# A nanobody against a Desulfurococcaceae nucleotidyltransferase domain

The target was a nucleotidyltransferase domain-containing protein from Desulfurococcaceae. All structures and binding changes described here were predicted computationally, not observed in experiments.

Target sequence: MRSQRLFEIRREVVEILKKLAREINATIYLFGSYARGDHTLESDVDVVIACKCFEGMEYTDRVEFVRVRLPHDIGFDIIALTPRELSIKIQKAFFRDISRYWIEIRPQQ

Starting nanobody (VHH): EVQLVESGGGLVQPGGSLRLSCAASGYTFSNLDMGWYRQAPGKGREFVAAIFFTGITYYADSVKGRFTISRDNSKNTVYLQMNSLRAEDTAVYYCAALGLSDDGRDYWGQGTQVTVSS

Co-folded model of the target and the binder:
């Protein structure tokens, strides 16, 4: 049986992502163990962040831009794309697989 | 929007059992994470159990081994089987649709009273 602590940490992560989505006007897609709900305390939070704000940024700058807006005590595994880049990459096998069950968090939430 | 209707509450003796049901409508049920919370008089609402759209379940420590959450997606219904009931389980039990839906909001039912008394 999974603990209340694991349930609450997942709820906290979702609220962090909702706040980030609003702050930078992004759509965030949660995938992996946190999306499925079978995460552990050692699991990283897997996210795709689709934001126009990344236009003109090098990839490492995009990741840093996001990381400074997230708490340091939770491990995030970030894929930072513009909406256009995501629309192209969604056709690739990896993205097709994770998008089947990912959870979409829009900035209006 | 999601609409939730609980049923199955009642009066039961300690050691008895009840099964709560929660019928959901107004959204694609198979995509919803569902939960049960409870509130005793004069206390805050507390987590009881959750079942994710994937079927993964979570329980409060106080109910582990006694309560079982389950879902039937064909009936748009989530259940809470409560066994070995104790006086401290007395509360209004609320069904919740937990906010990973399109609008991100939690949705709550009206509640159903469970009373465990000799």
């Amino acid at each position: 049986m999974r603990s209340q602590r694991l349930f609450e940490i997942r709820r906290e992560v979702v609220e962090i992502l909702k706040k980030l989505a609003r702050e930078i006007n992004a759509t965030i897609y949660l995938f992996g163990s946190y999306a499925r709900g079978d995460h552990t305390l050692e699991s990283d939070v897997d996210v795709v962040i689709a934001c126009k704000c990344f236009e003109g940024m090098e990839y490492t700058d995009r990741v840093e831009f996001v990381r400074v807006r997230l708490p340091h005590d939770i491990g995030f595994d970030i894929i930072a794309l513009t909406p256009r880049e995501l629309s192209i990459k969604i056709q690739k096998a990896f993205f097709r697989d994770i998008s089947r069950y990912w959870i979409e968090i829009r900035p209006q939430q | 929007e999601v609409q939730l209707v609980e049923s199955g509450g009642g009066l039961v003796q300690p050691g008895g059992s009840l099964r709560l049901s929660c019928a959901a409508s107004g959204y694609t049920f198979s995509n919803l994470d569902m939960g049960w919370y409870r509130q005793a008089p004069g206390k805050g609402r507390e987590f009881v159990a959750a079942i994710f759209f994937t079927g993964i379940t979570y329980y409060a420590d106080s109910v582990k081994g006694r309560f079982t959450i389950s879902r039937d997606n064909s009936k748009n219904t989530v259940y809470l089987q409560m066994n070995s009931l104790r006086a401290e389980d007395t509360a209004v039990y609320y069904c919740a649709a937990l906010g990973l839906s399109d609008d991100g909001r939690d949705y709550w039912g009206q509640g159903t009273q469970v009373t465990v008394s000799s």

Residues are numbered sequentially along each chain, not by an antibody scheme.

The starting binder laid CDR2 along the target's N-terminal segment and the loop around Gly37. Binder residues Phe47, Ala50, Phe52, Tyr58 and Leu98 gathered around the target's helical Phe7. Asp33 in CDR1 and Asp106 in CDR3 formed salt bridges with the target's Arg10 and Arg11, respectively. Each mutant was made from, and compared with, the best design so far, called the parent.

## CDR2 and CDR3 around the target's N-terminal helix

The thing to know about Ile56→Leu is that it greatly weakened the predicted interaction. In CDR2, Ile56 had rested against the target's Arg2, Gly37 and Asp38, but the mutant could not be placed reliably. Leucine is the same size and branches farther from the backbone, so shape may have mattered here. The edit was dropped.

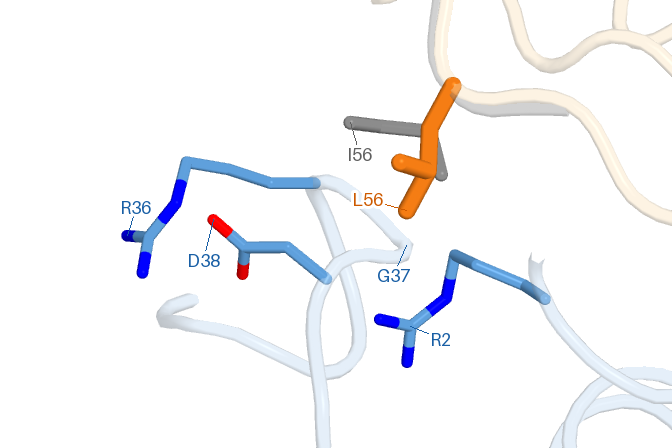
Ile56→Leu laid onto the parent's pose near target Arg2, Gly37 and Asp38, with the old side chain gray, the new one orange and target residues blue. These views use one predicted model apiece and draw its polar contacts as dashes; the discussion ignores those that don't recur across predictions.

Once Tyr58→Leu was introduced, the modelled interaction weakened. This CDR2 tyrosine had packed against the target's Arg2, Leu6 and Phe7 and hydrogen-bonded to its Gly37 backbone. The mutant's pose was uncertain, but leucine offers neither a ring nor a hydroxyl, which plausibly explained the loss. Tyr58 stayed.

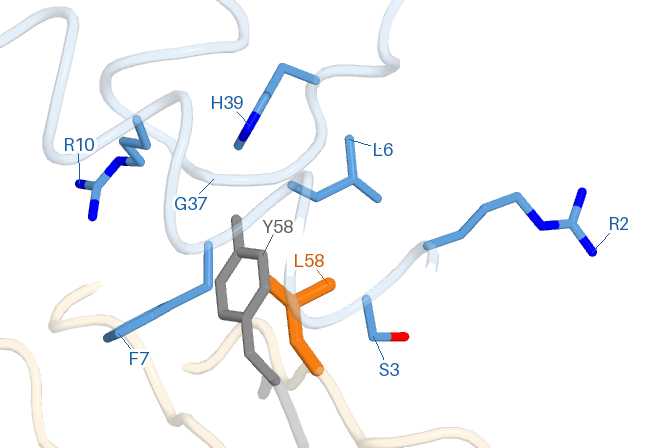
Tyr58→Leu, with target Arg2, Leu6, Phe7 and Gly37.

Change: Gly99→Glu. Predicted effect on the binder's hold: neither tighter nor looser. In CDR3, glycine's backbone hydrogen bond to target Lys18 gave way to salt bridges with target Arg10 and Arg11, plus packing on Arg11 and Val14. The new charge pairs may only have offset the lost bond and the cost of pulling glutamate out of water. The parent was retained.

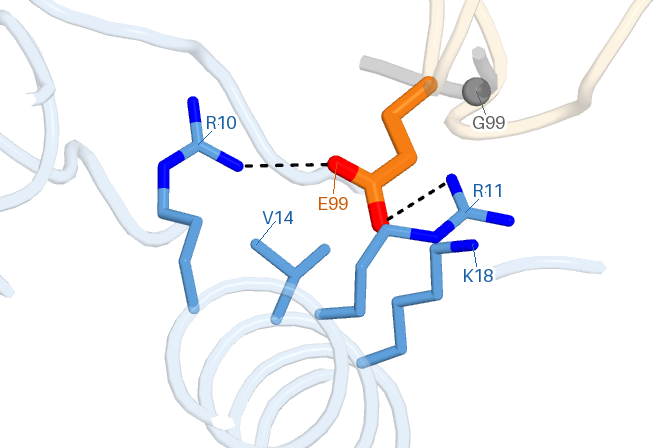
Gly99→Glu, with target Arg10, Arg11, Val14 and Lys18.

Given Phe52→Tyr, the model expected diminished binding. Phe52 in CDR2 had touched the target's Phe7, Arg10 and Gly37, and no dependable pose emerged for the tyrosine. Its added hydroxyl may have lacked room or a bonding partner. The edit was not kept.

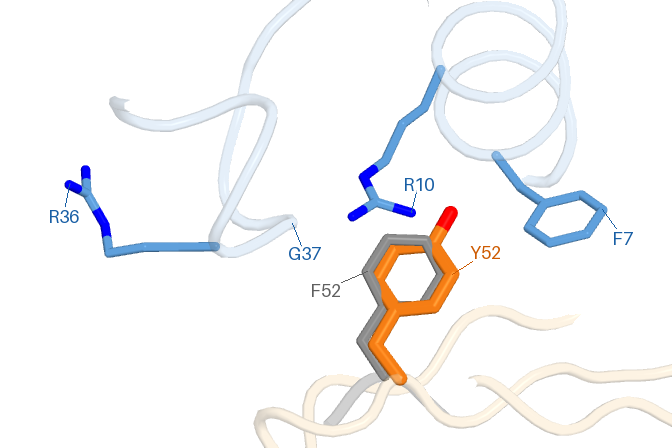
Phe52→Tyr, with target Phe7, Arg10, Arg36 and Gly37.

## CDR1, CDR2 and the target's loops

Were the binder to take on Asn31→Arg/Ile56→Val, the predicted result would be a large improvement in binding. Asn31 in CDR1 had made no lasting contact, whereas the longer arginine reached the backbone of target Trp102 with a hydrogen bond. Val56 kept isoleucine's branching next to the backbone and its packing on target Arg2 and Gly37, but no longer touched Asp38. This mutant alone could not apportion the credit. It became the parent.

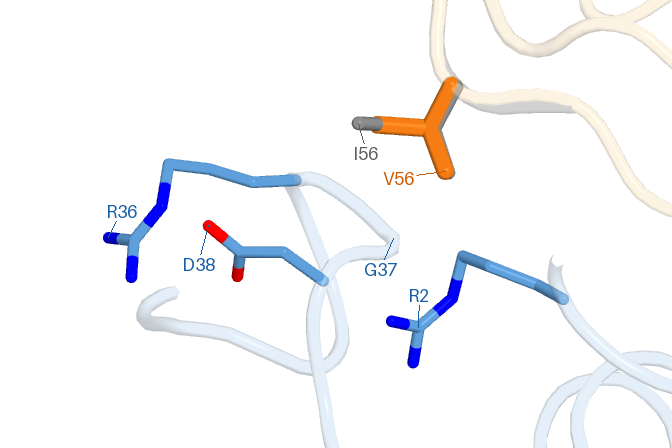
The Ile56→Val edit, with target Arg2, Gly37 and Asp38.

Against the parent, the Phe53→Leu mutant lost heavily on predicted affinity. The CDR2 ring had lain against the target's Tyr101 and Ile103, and with leucine the binder's position became unclear. A broad aromatic face probably covered this hydrophobic patch better than a smaller, branched group could. Phe53 remained.

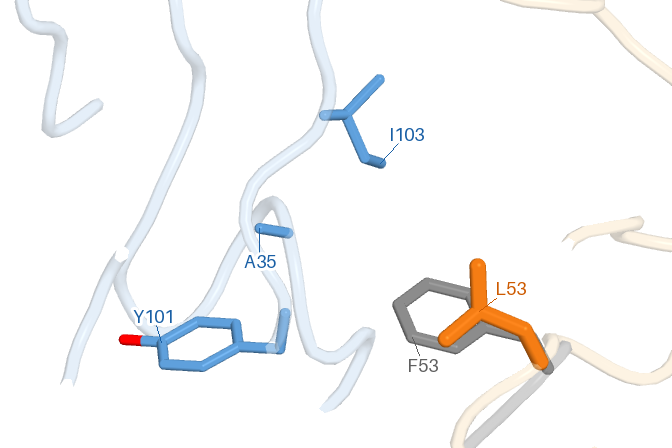
Phe53→Leu, with target Ala35, Tyr101 and Ile103.

## CDR3 charges and the target's N-terminal stretch

The thing to know about Asp102→Ser/Asp106→Arg is that the pair sharply weakened computed binding. Of these CDR3 residues, Asp102 had no persistent target contact, while Asp106 had paired with target Arg11. The mutant gave no trustworthy pose. Placing a positive charge opposite Arg11 was a likely cause, though the two edits were not separated. Both were discarded.

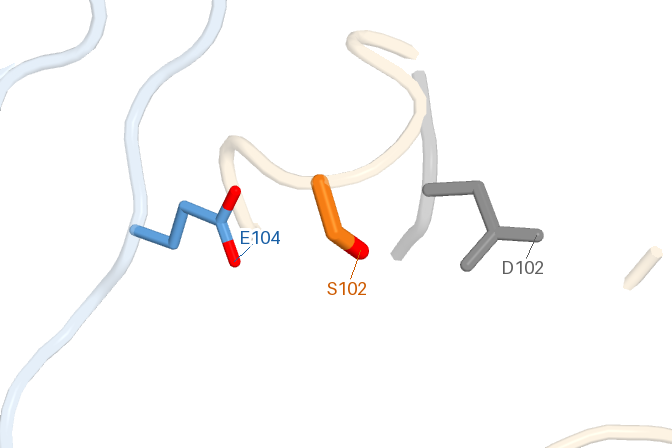
The Asp102→Ser edit, with target Glu104.

Once Thr57→Trp was introduced, the predicted interaction weakened severely. Thr57 in CDR2 had only grazed target Arg2, and the mutant did not settle into a clear binding position. The contacts did not explain so large a loss, although a bulky indole might have disturbed CDR2. Threonine was kept.

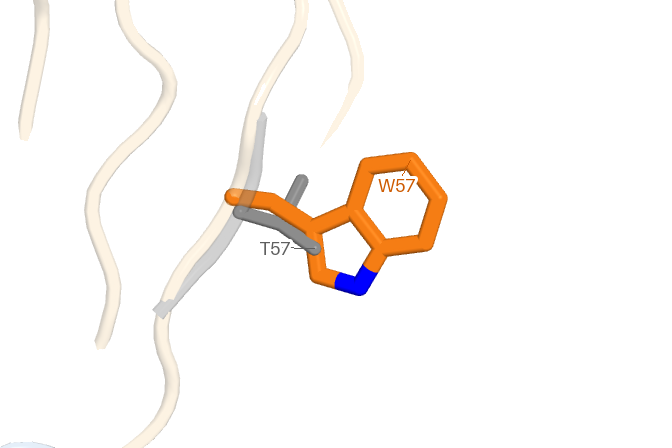
Thr57→Trp, with no target residue close enough to be drawn.

Change: Tyr59→Ser. Predicted effect on the binder's hold: tighter. Like tyrosine, serine at this CDR2 position touched target Met1 and made backbone-to-backbone hydrogen bonds with target Arg2 and Gln4. The differences lay nearby. Binder Thr57 and Ile69 now packed on Met1, binder Lys64 let go of it, and Thr57 gained a backbone bond with Arg2. Removing the ring seemed to let the target's N-terminus settle more closely along CDR2. This mutant became the parent.

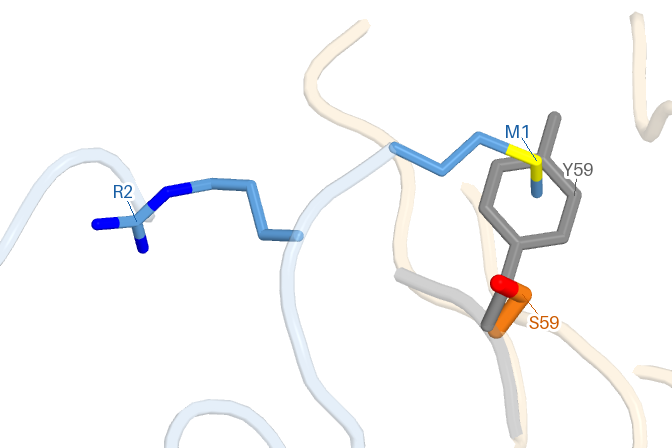
Tyr59→Ser, with target Met1 and Arg2.

## The salt bridges and their surroundings

Given Asp106→Ser, the model expected diminished binding. The salt bridge to target Arg11 shrank to a glancing contact. Serine is short and uncharged, so the loss suggested that the charge pair had been contributing. The edit was set aside.

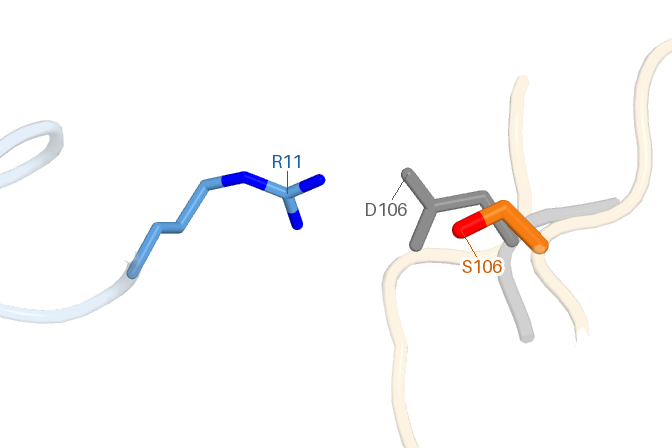
Asp106→Ser, with target Arg11.

Were the binder to take on Asp33→Trp/Thr57→Asp, a large loss of binding would be expected. Trp33 packed on target Phe7 but gave up the salt bridge to Arg10. Asp57 preserved threonine's contacts with target Met1 and Arg2. In CDR3, Leu98 lost target Phe7 and Gly104 lost its bond to target Lys18. The contacts pointed toward the tryptophan breaking a charge pair and crowding its neighbours, but neither edit was tested alone. The parent stood.

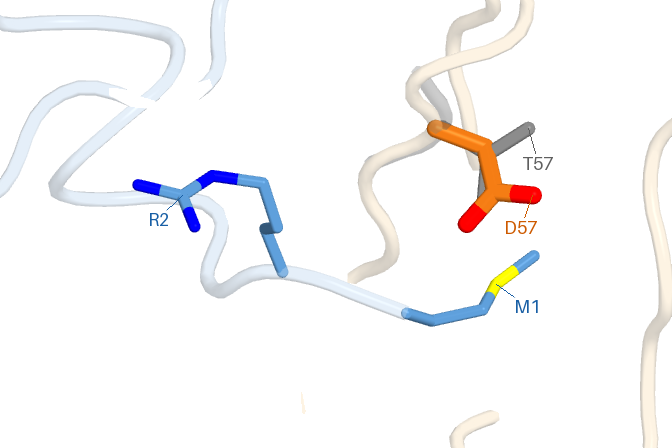
The Thr57→Asp edit, with target Met1 and Arg2.

Against the parent, the Thr54→Lys mutant lost by a wide margin on predicted affinity. Thr54 in CDR2 had nestled against target Arg36 and hydrogen-bonded to its backbone. The mutant's placement was unreliable. A long, positive side chain probably could not reproduce that close bond and may have been repelled by the arginine. Thr54 stayed.

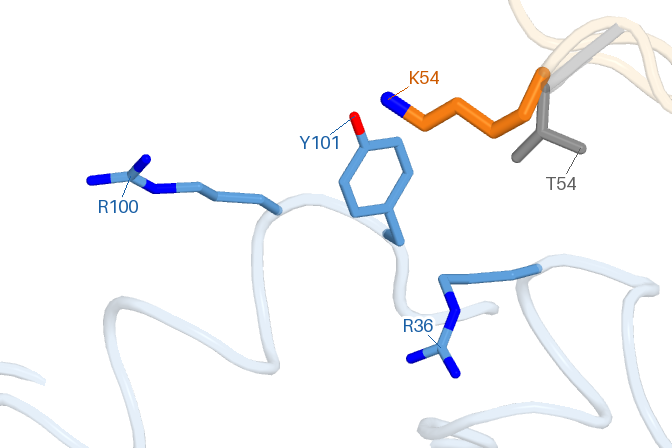
Thr54→Lys laid onto the parent's pose, with target Arg36, Arg100 and Tyr101.

## Both ends of the interface

The thing to know about Arg31→Asn, a return to the starting residue, is that it weakened the predicted interaction. The hydrogen bond to the target's Trp102 backbone disappeared, while binder Thr68 picked up a contact with target Met1. This reversion isolated a benefit from Arg31, probably owed to its reach, but did not establish what Val56 contributed. Arginine was retained.

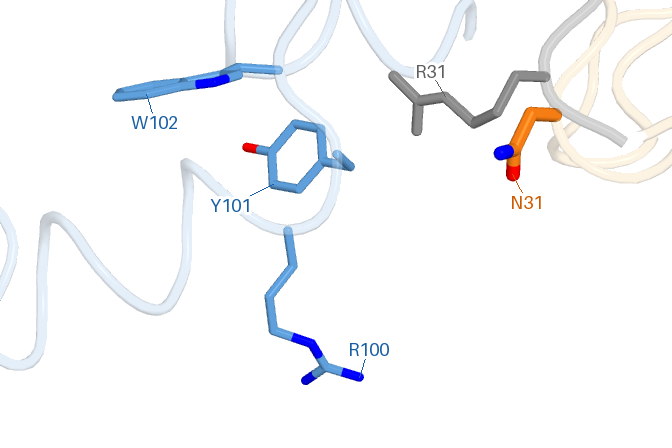
Arg31→Asn, with target Arg100, Tyr101 and Trp102.

Once Ser59→Asn/Asp106→Gly was introduced, the computed interaction weakened greatly. Asn59 kept serine's contacts with target Met1, Arg2 and Gln4, while Gly106 lost touch with the target. The broken salt bridge to Arg11 was the visible cost, though asparagine's extra bulk or glycine's flexibility could have added to it. Neither edit was carried forward.

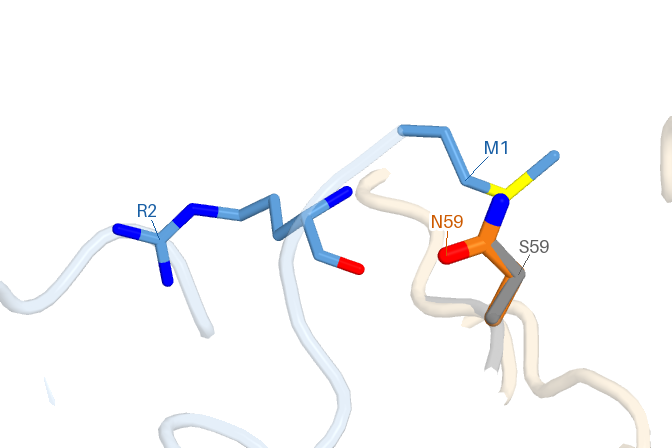
The Ser59→Asn edit, with target Met1 and Arg2.

## CDR3 at the rim

Change: Ser101→Lys. Predicted effect on the binder's hold: much looser. Ser101 in CDR3 had just brushed target Glu104, and lysine formed no stable contact despite its complementary charge. The contacts left the size of the drop unexplained. Serine stayed.

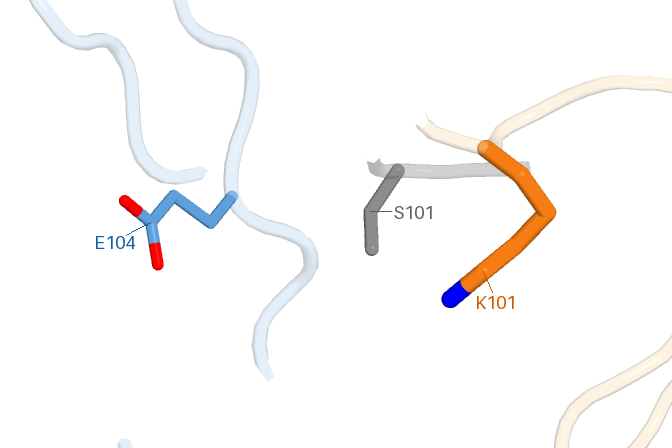
Ser101→Lys, with target Glu104.

Given Asp106→Asn, the model expected diminished binding. Asparagine made no sustained target contact, and binder Gly104 also lost its backbone bond to target Lys18. Because asparagine nearly matches aspartate in shape, this pointed to the negative charge as what held target Arg11, in agreement with the serine mutant. Asp106 remained.

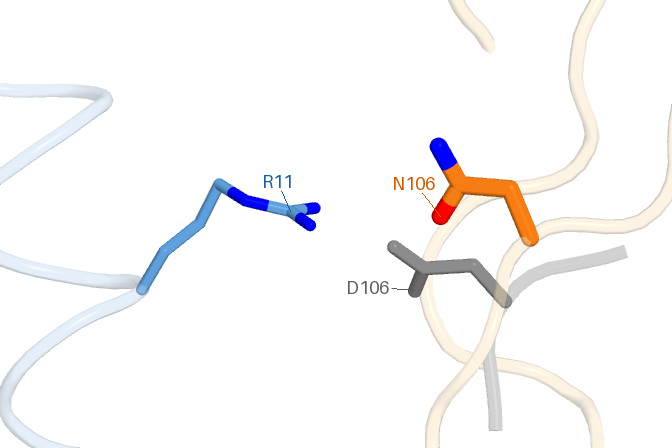
Asp106→Asn, with target Arg11.

## CDR2 beside target Phe7

Were the binder to take on Phe52→Val, the predicted result would be an improvement in binding. Valine still packed on target Arg10 but no longer reached Phe7 or Gly37, so the gain did not come from added contacts at this position. Together with the loss for tyrosine, it suggested a cramped site where a compact side chain fitted more easily. This mutant became the parent.

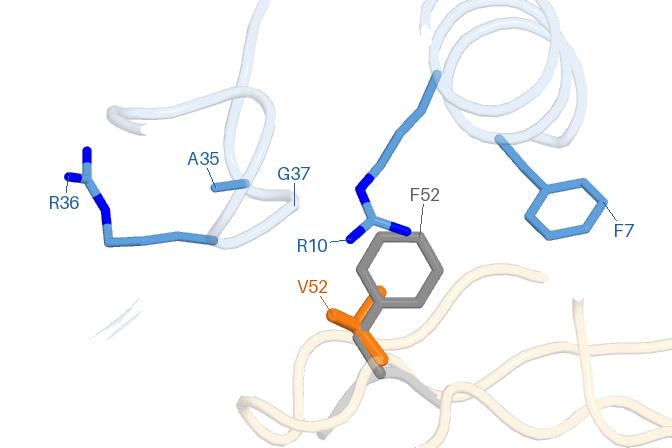
Phe52→Val, with target Phe7, Arg10 and Gly37.

Against the parent, the Tyr58→Gln mutant lost substantially on predicted affinity. Glutamine touched target Phe7 and hydrogen-bonded to its backbone, but gave up tyrosine's contacts with Arg2, Leu6, His39 and the Gly37 backbone. Binder Val56 traded target Arg2 for Asp38, Thr57 lost its backbone bond with Arg2, and Ser59 lost Met1. As with leucine, the result suggested that tyrosine was needed to span the target's helix and loop, steadying the rest of CDR2. The edit was dropped.

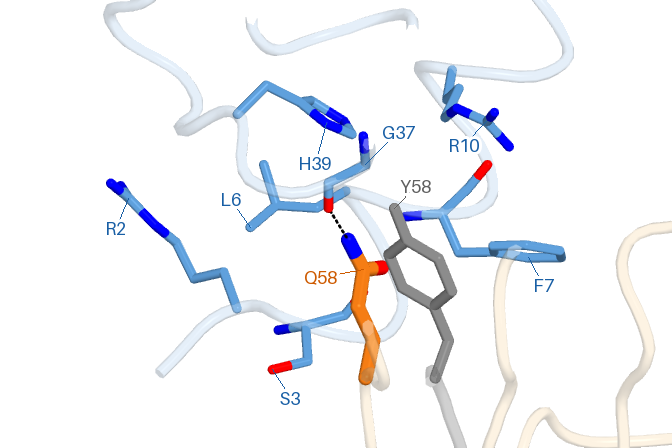
Tyr58→Gln, with target Arg2, Leu6, Phe7, Gly37 and His39.

## The assembled interface

The best design overall carried Asn31→Arg/Phe52→Val/Ile56→Val/Tyr59→Ser. It was predicted to bind far better than the starting nanobody, and its interface was modelled with confidence. In this complex, Arg31 bonded to the backbones of both Arg100 and Trp102 of the target.

Final sequence: EVQLVESGGGLVQPGGSLRLSCAASGYTFSRLDMGWYRQAPGKGREFVAAIVFTGVTYSADSVKGRFTISRDNSKNTVYLQMNSLRAEDTAVYYCAALGLSDDGRDYWGQGTQVTVSS

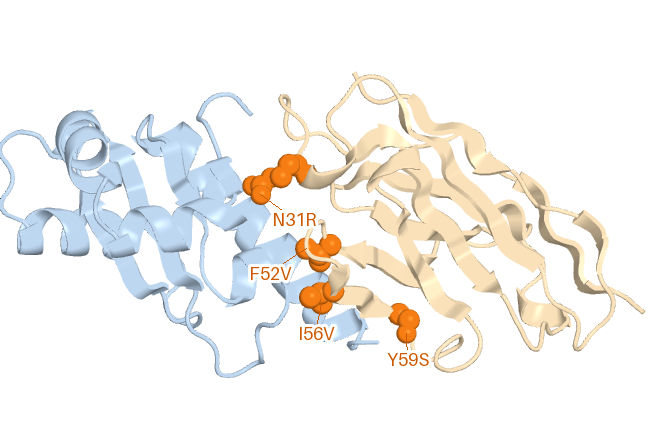
The whole final complex, with the target pale blue, the binder pale orange and side chains that differ from the start as orange spheres.

## What the target wants from a binder

The predictions favored two aromatic anchors on the binder: Tyr58, bridging the target's first helix and Gly37 loop, and Phe53, covering its Tyr101 and Ile103. Around them they favored compact residues, with valine at 52, threonine at 54 for the target's Arg36 backbone, and serine at 59 beside its N-terminus. Valine at 56 and threonine at 57 suited this arrangement, although valine's own benefit was never isolated.

Among charged residues, the predictions favored arginine at binder position 31, reaching the target's backbone, and aspartate at 106, facing target Arg11. Keeping Asp33 opposite target Arg10 also looked prudent, on the evidence of one double mutant. A further acid at 99 brought no net gain.

The models disfavored removing either aromatic anchor or neutralizing Asp106, as well as tyrosine at 52, leucine at 56, tryptophan at 57 and lysine at 54 or 101. On this surface, predicted binding seemed to depend more on close fit and well-placed polar bonds than on how much of the target a side chain touched.